# Nanobody design against a DUF1330 domain-containing protein

The target is a DUF1330 domain-containing protein from Pseudomonadota.

Target sequence: MILKLTQDLSRGFVPWKEMYFENIARLEAIGGKLIFAGSEANDDNKMMVIMEFDSKEALQAFGGDEELKAKRAAAGALLETTVITPMSDESFY

Starting nanobody, numbered sequentially along the chain: QVQLQESGGGLVQAGDSLRLSCAASGRPISTHAMGWFRQAPGKEREFVAGISSSGGSTHYADFVKGRFTISRDNVKNTVYLQMNSLKPEDTAVYYCAASHFGRPPIYPELIDYWGQGTQVTVSS

Co-folded model of the target and the binder:
Amino acid sequence: MILKLTQDLSRGFVPWKEMYFENIARLEAIGGKLIFAGSEANDDNKMMVIMEFDSKEALQAFGGDEELKAKRAAAGALLETTVITPMSDESFY
Amino acid sequence: QVQLQESGGGLVQAGDSLRLSCAASGRPISTHAMGWFRQAPGKEREFVAGISSSGGSTHYADFVKGRFTISRDNVKNTVYLQMNSLKPEDTAVYYCAASHFGRPPIYPELIDYWGQGTQVTVSS
């Protein structure tokens, strides 16, 4: 399943990007995969990712991973601002 | 794991009020965004109201038009839906929902835990 995630940052995009690269193995072990990540050209504290999960259970494991949540928050992700949108079955990349 | 149980549904007249309750067990809901969805016969389950894990923000479907209020009590591990000025169109099974994410997703596919549902019937 492919989803869009948007959220606000407190420390700009680079610390979030570093946190992602440090945690790729953990994300893949959960069954998640990053397809795209970026910040807005005019606001480095507004970011979007496109992610793919193997199953709904993989998405639930990602959402319930308190250690990964703590790492995301330490990298500056404002977790209360996270908005998740499922993408259609016709999506491609 | 979180288990959710709704209560407070029933048969009422148009213009009446009801308060739905959702008792959570297994784990505290203080770390979960919570919401209410509804499903009328032959229709898809649709978002009604949501409240963030902190309780700091709320969201309502457009059809609510200020008639419903979501609230949470983390001490009692309970979420409420105050439903005022009920209309026959509000007739549905109402489901409590919990999400691991900080804001309640408006999409049923993103809900982690569902309640059993409680029937609300509004006669004219």
């Amino acid at each position: 399943m492919i989803l869009k995630l948007t959220q606000d940052l407190s420390r700009g995009f680079v610390p979030w990007k570093e946190m992602y690269f440090e945690n790729i193995a953990r994300l893949e072990a959960i069954g998640g995969k990053l397809i795209f990540a970026g910040s807005e050209a005019n606001d480095d504290n507004k970011m979007m990712v496109i992610m793919e999960f193997d199953s709904k259970e993989a998405l639930q494991a990602f959402g319930g991973d308190e250690e990964l949540k703590a790492k995301r928050a330490a990298a500056g992700a404002l977790l209360e601002t996270t908005v998740i949108t499922p993408m259609s079955d016709e999506s491609f990349y | 794991q979180v288990q959710l149980q709704e209560s407070g549904g029933g048969l009422v007249q148009a213009g009446d009020s009801l308060r739905l309750s959702c008792a959570a067990s297994g784990r505290p809901i203080s770390t979960h965004a919570m919401g209410w969805f509804r499903q009328a016969p032959g229709k898809e389950r649709e978002f009604v109201a949501g409240i963030s894990s902190s309780g700091g923000s709320t969201h309502y479907a457009d059809f609510v038009k200020g008639r419903f209020t979501i609230s949470r009590d983390n001490v009692k591990n309970t979420v409420y839906l105050q439903m005022n000025s009920l209309k026959p169109e509000d007739t549905a099974v109402y489901y409590c929902a919990a999400s691991h994410f900080g804001r309640p997703p408006i999409y049923p596919e993103l809900i982690d835990y569902w309640g059993q549902g409680t029937q609300v019937t509004v006669s004219s």

All structures and binding outcomes here are computed, and none has been checked by experiment.

## CDR2 and CDR3 at the target surface

Step 1. Nanobody S53 in CDR2 has no steady target contact, while in CDR3, Y107 lies against target T85 and P86, and L110 against I84 and P86. What does S53R+Y107F+L110N do?

Prediction: Binding is weaker, and no reliable pose emerges. Polar asparagine may suit the nonpolar I84 and P86 poorly, but the three mutations cannot be separated.

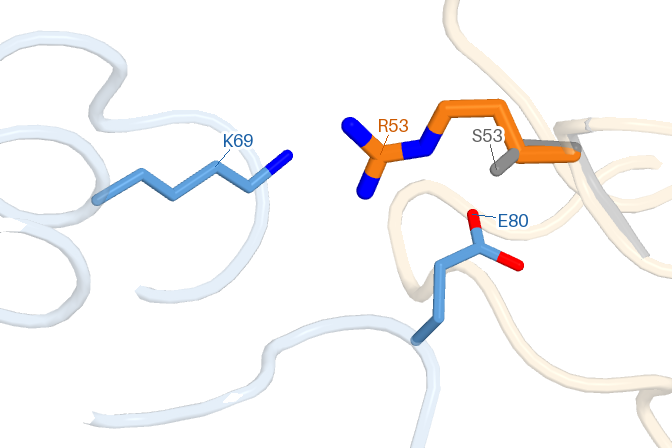
S53R overlaid on the earlier pose near target K69 and E80, with the old side chain gray, the new one orange and target residues blue. Each close-up shows one of several predicted models, with close polar atoms joined by dashes; only those that persist from model to model count as bonds in the text.

Step 2. CDR3 residue H100 rests on target G63 and G64, and its backbone hydrogen-bonds to K69. How does H100Q fare?

Prediction: The variant ranks worse and cannot be placed with confidence. In this design, the flat ring may cover the glycines better than a flexible amide does.

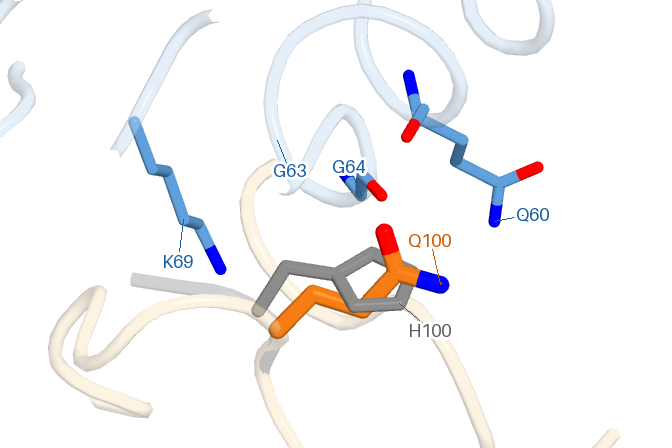
H100Q overlaid on the earlier pose, with target Q60, G63, G64 and K69.

Step 3. S52 in CDR2 makes no consistent contact, L110 touches target I84 and P86, and the I111 backbone hydrogen-bonds to target K56. What follows from S52R+L110V+I111V?

Prediction: Binding is reduced, leaving the pose uncertain. The cause could be the bulky arginine, the shorter hydrophobic side chains, or their combination.

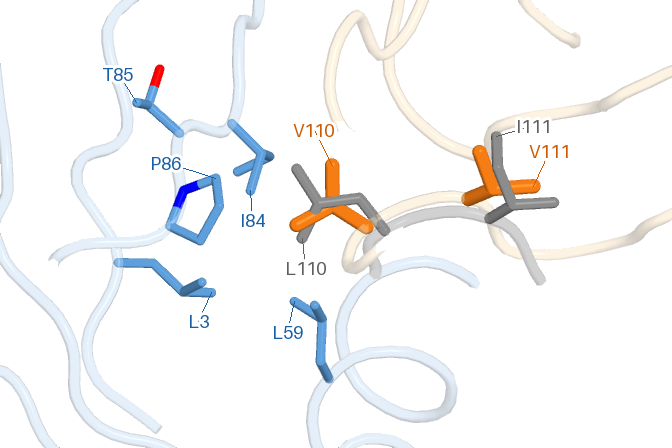
L110V and I111V, with target L3, L59, I84, T85 and P86.

Step 4. R103 in CDR3 leans on V83 in a target strand. Does R103L change anything?

Prediction: Binding is essentially unchanged. Leucine touches target E80, T81 and T82 as well as V83, without a net benefit. The arginine's charge appears dispensable, and the starting design stays in place.

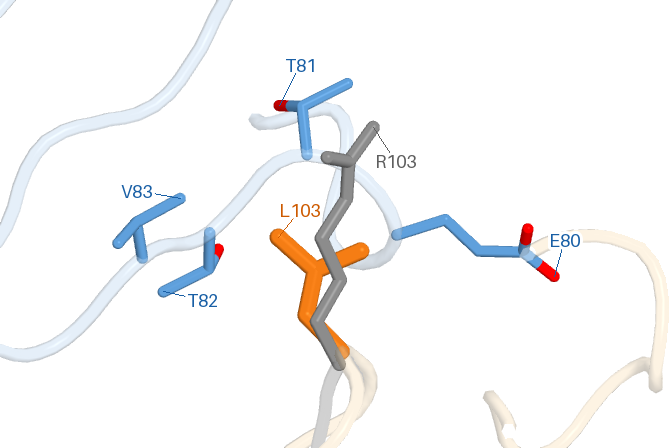
R103L, with target E80, T81, T82 and V83.

Step 5. H100 meets target G63, G64 and K69, R103 meets V83, and Y107 covers T85 and P86. What is the effect of H100Y+R103Y+Y107D?

Prediction: The set is harmful, and the model finds no dependable arrangement. Replacing an aromatic ring beside a proline with a small charged group is a plausible cost, though either new tyrosine could also contribute.

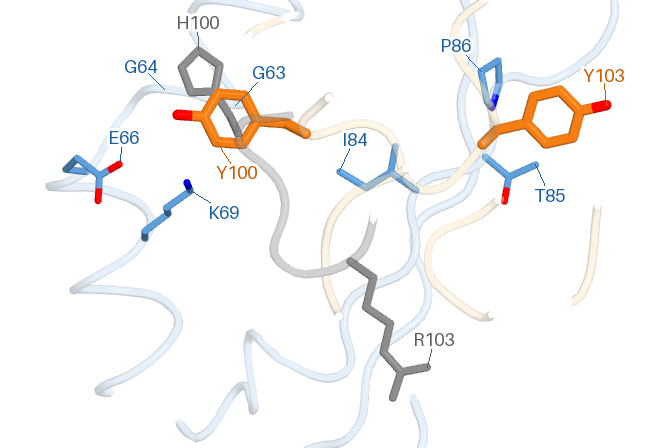
H100Y and R103Y, with target G63, G64, E66, K69, I84, T85 and P86.

## CDR3 along the target's strand and helix

Step 6. Nanobody L110 sits against the strand residues I84 and P86 of the target. How does L110R compare?

Prediction: It destabilizes the complex, whose geometry becomes unclear. These nonpolar neighbors probably offer nothing to compensate for burying a charge.

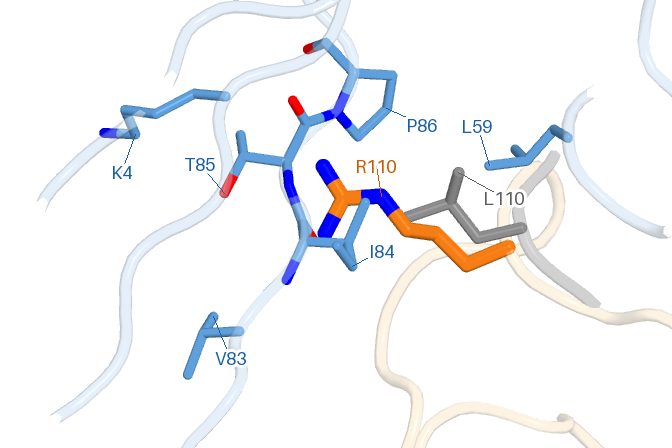
L110R overlaid on the earlier pose, with target K4, L59, V83, I84, T85 and P86.

Step 7. F101 in CDR3 nestles among target L59, F62 and G63 in a helix and I84 in the strand. What happens with F101E?

Prediction: Binding is weaker, with no trustworthy pose. Glutamate likely loses the ring's hydrophobic packing and is costly to strip of water in so oily a site.

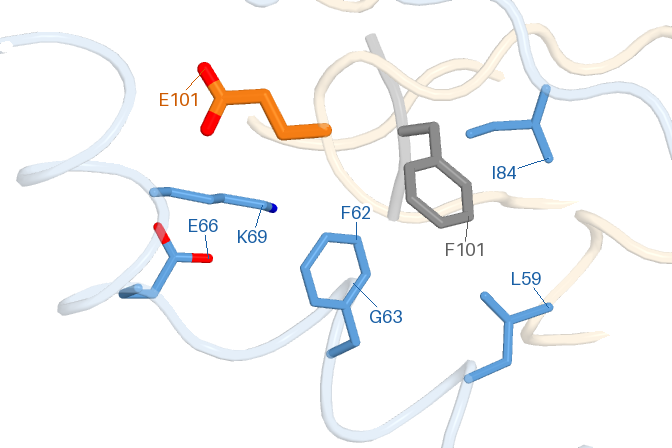
F101E overlaid on the earlier pose, with target L59, F62, G63, E66, K69 and I84.

Step 8. L110D puts a short acidic side chain where leucine touches target I84 and P86. How does it rank?

Prediction: It ranks worse, and its placement is unresolved. Since both signs of charge fare poorly, the patch seems to prefer a nonpolar partner.

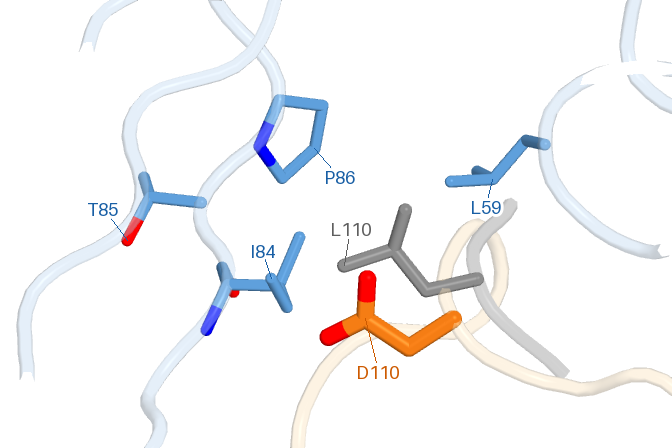
L110D overlaid on the earlier pose, with target L59, I84, T85 and P86.

Step 9. L110K offers the same target residues, I84 and P86, a flexible carbon chain ending in an amine. What results?

Prediction: Binding is reduced, again without a well-defined complex. Lysine's carbon chain apparently cannot stand in for a branched, uncharged side chain.

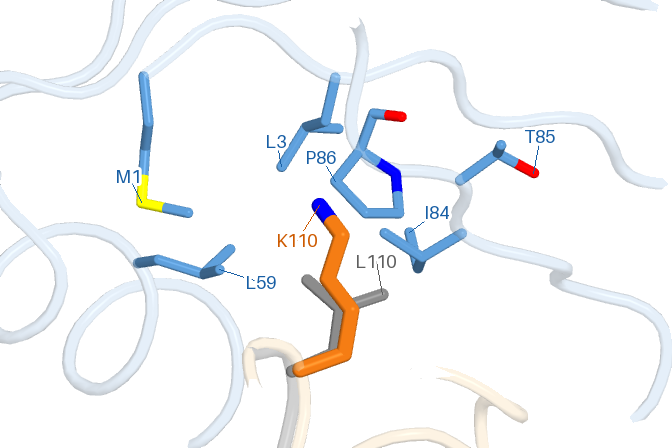
L110K overlaid on the earlier pose, with target M1, L3, L59, I84, T85 and P86.

Step 10. The backbone of CDR3 residue D112 hydrogen-bonds to Q60 in the target helix. What does D112H do?

Prediction: The mutation is harmful, and no credible pose is found. A backbone bond alone does not explain this, although the ring might disturb the local shape of the loop.

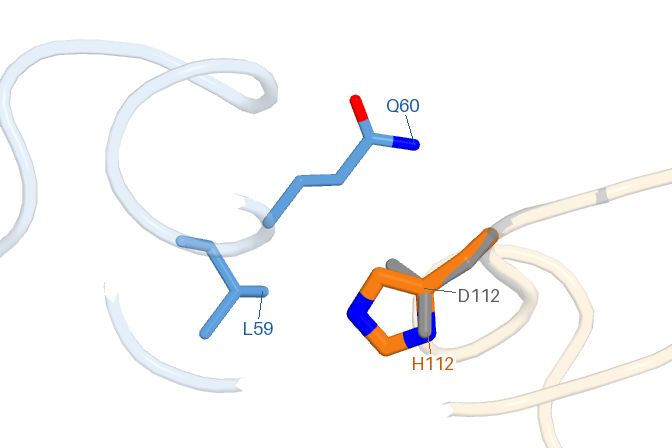
D112H overlaid on the earlier pose, with target L59 and Q60.

Step 11. I111 in CDR3 reaches target K56 through a backbone hydrogen bond. How does I111M fare?

Prediction: Binding is much stronger, and this becomes the best design so far. M111 itself only grazes K56, but nanobody R103 gains a backbone-to-backbone hydrogen bond with target T82, and L110 now also touches T85. The benefit looks indirect: unbranched methionine may let CDR3 settle more closely along the strand.

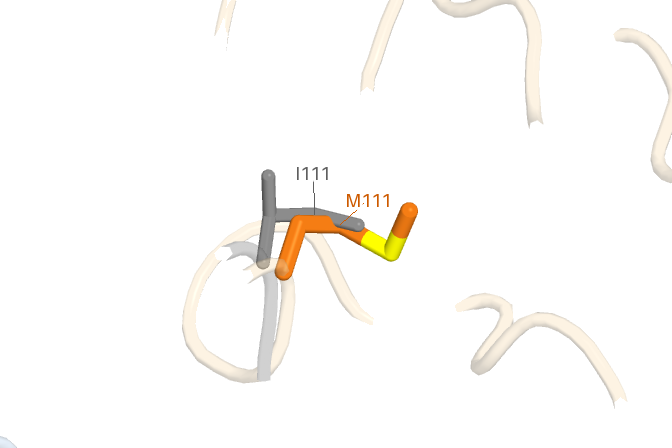
I111M, with no target residue close enough to be drawn.

Step 12. With M111 in place, H100 hydrogen-bonds to the backbone of target Q60 and G64, rests on G63 and G64, and keeps its backbone bond to K69. What does H100Q do here?

Prediction: It ranks far worse than the best design so far and yields no reliable pose. Glutamine may be unable to reproduce the ring's packing and bonds in this particular sequence.

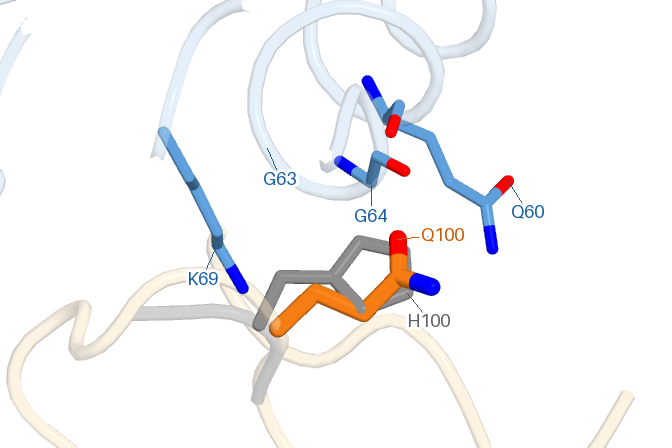
H100Q overlaid on the earlier pose, with target Q60, G63, G64 and K69.

## Around target E80 and the central CDR3 contacts

Step 13. In the best design so far, S53 of CDR2 hydrogen-bonds to target E80. What is the effect of S53A?

Prediction: Binding is weaker. Alanine has no hydroxyl and only brushes E80, so the missing hydrogen bond is the likely cost in this background.

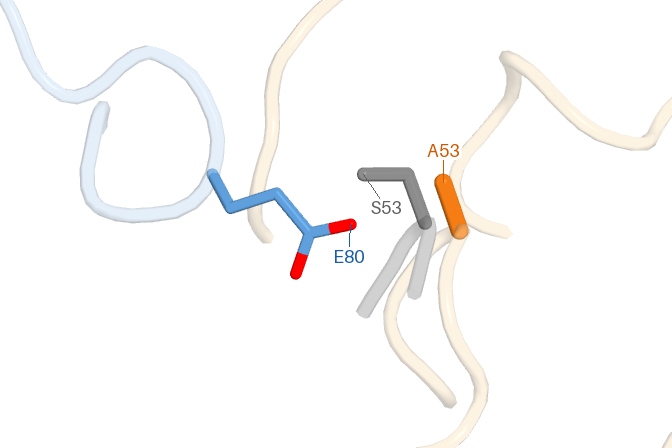
S53A, with target E80.

Step 14. Nanobody L110 now contacts target I84, T85 and P86. How does L110V compare?

Prediction: The mutation is harmless, though it brings no clear gain and is not kept. Valine touches target L59, I84 and P86, and nanobody E109 picks up a contact with P86. Together with the charged variants, this suggests that hydrophobic character matters more here than exact size.

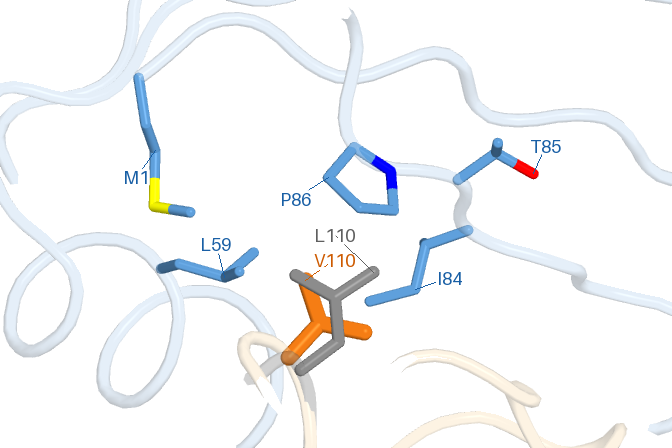
L110V, with target M1, L59, I84, T85 and P86.

Step 15. S53 bonds to target E80, F101 sits among L59, F62, G63 and I84, and P105 in CDR3 touches I84. What follows from S53N+F101L+P105E?

Prediction: The complex is strongly destabilized and has no settled pose. Leucine may underfill the phenylalanine's site, and glutamate replaces a rigid proline with a charge beside I84. Neither these changes nor the asparagine can be singled out.

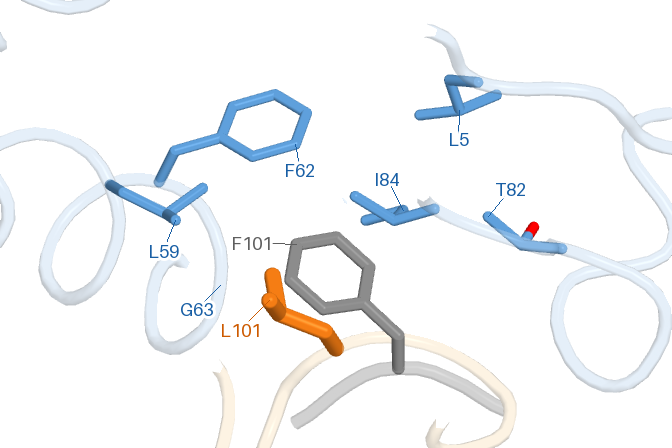
F101L, with target L5, L59, F62, G63, T82 and I84.

Step 16. S53 bonds to target E80, and H100 engages Q60, G63, G64 and K69. R103 lies on target T81 and V83 and pairs its backbone with that of T82. What does S53A+H100Q+R103Q do?

Prediction: Binding is improved, and all three mutations are carried forward. A53 has no steady contact. Q100 still bonds to the Q60 backbone, touches G63 and holds the backbone bond to K69. Q103 keeps the arginine's contacts, adds packing on T82 and hydrogen-bonds to the E80 backbone.

That new bond may offset the loss of the serine's, but R103Q is not tested alone and cannot take the credit. S53A and H100Q are each predicted to be harmful singly, so their effects appear to depend on the surrounding sequence.

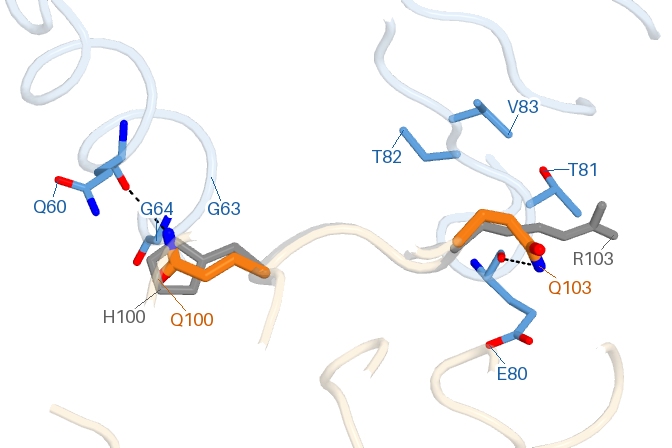
R103Q and H100Q, with target Q60, G63, G64, E80, T81, T82 and V83.

## CDR3 positions 106 and 112

Step 17. Nanobody I106 has no lasting contact with the target. Does I106K matter?

Prediction: It is helpful, and the variant becomes the best design so far. K106 makes no steady contact either, so the contacts do not explain the gain. Lysine may simply suit a position facing water better than isoleucine does.

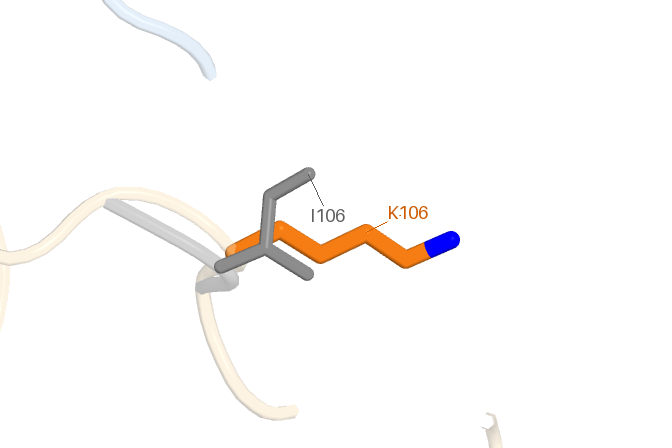
I106K, with no target residue close enough to be drawn.

Step 18. Nanobody D112 now hydrogen-bonds to target Q60 through both its backbone and its side chain. How does D112I fare?

Prediction: Binding is much weaker, and the pose is in doubt. Isoleucine's side chain cannot hydrogen-bond, and its branching close to the backbone may strain the loop.

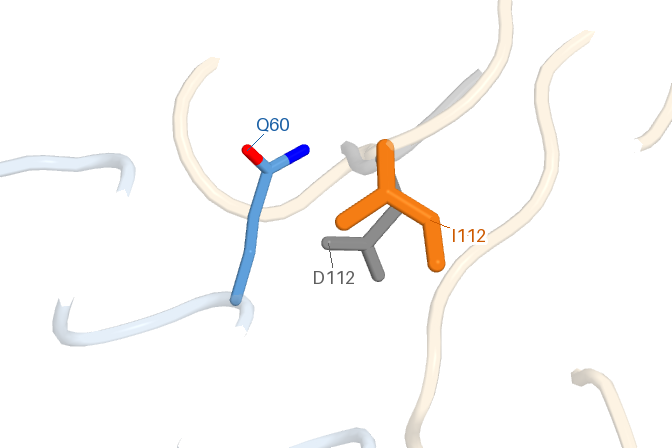
D112I overlaid on the earlier pose, with target Q60.

Step 19. D112R reverses the charge of that same residue, which bonds to target Q60. What is the result?

Prediction: Binding is about unchanged, and the mutation is not adopted. R112 lies against Q60, which gains hydrogen bonds from nanobody Q100 and the L110 backbone, while the M111 backbone bond to target K56 is lost. Negative charge thus seems unnecessary. Flexible arginine may allow a rearrangement that histidine and isoleucine do not.

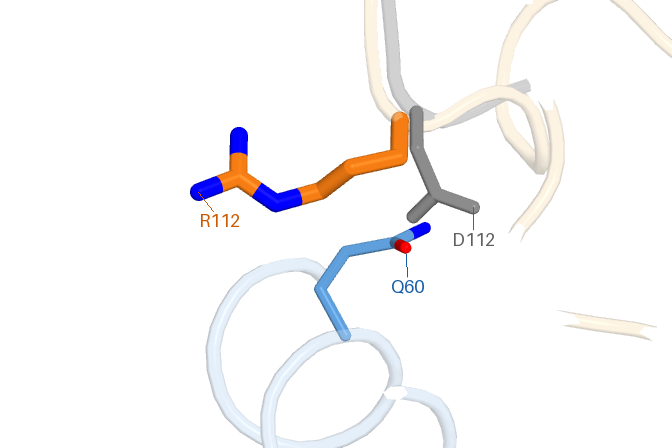
D112R, with target Q60.

## What the target wants from a binder

The best design overall comes from step 17 and carries S53A+H100Q+R103Q+I106K+I111M. It ranks far better than the start, with a confidently predicted interface.

Final nanobody: QVQLQESGGGLVQAGDSLRLSCAASGRPISTHAMGWFRQAPGKEREFVAGISASGGSTHYADFVKGRFTISRDNVKNTVYLQMNSLKPEDTAVYYCAASQFGQPPKYPELMDYWGQGTQVTVSS

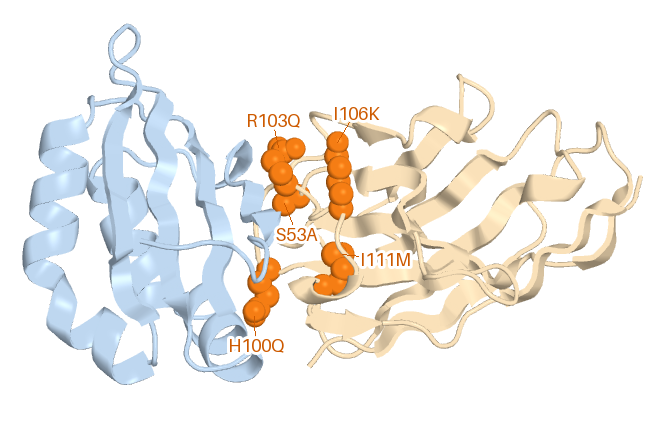
The whole final complex, with the target pale blue, the nanobody pale orange and side chains that differ from the start as orange spheres.

The predictions favor a CDR3 that spans the target's helix and strand with a hydrophobic center. Nanobody F101 supplies an aromatic ring to target L59, F62, G63 and I84, while leucine or valine at 110 covers I84 and P86. P105 and Y107 extend the packing along target I84 to P86, although neither is tested alone.

Around this center, the models favor hydrogen bonds, many involving backbone atoms. Nanobody Q100 bonds to target Q60 and K69, and Q103 to E80 and T82, with both glutamines favored as part of a set that includes A53. Aspartate at 112 bonds to target Q60, and arginine does about as well. Methionine at 111, whose backbone bonds to target K56 in the final model, and lysine at 106 seem to help indirectly.

The predictions argue against charge at 110, glutamate at 101, histidine or isoleucine at 112, and introducing S53A or H100Q alone.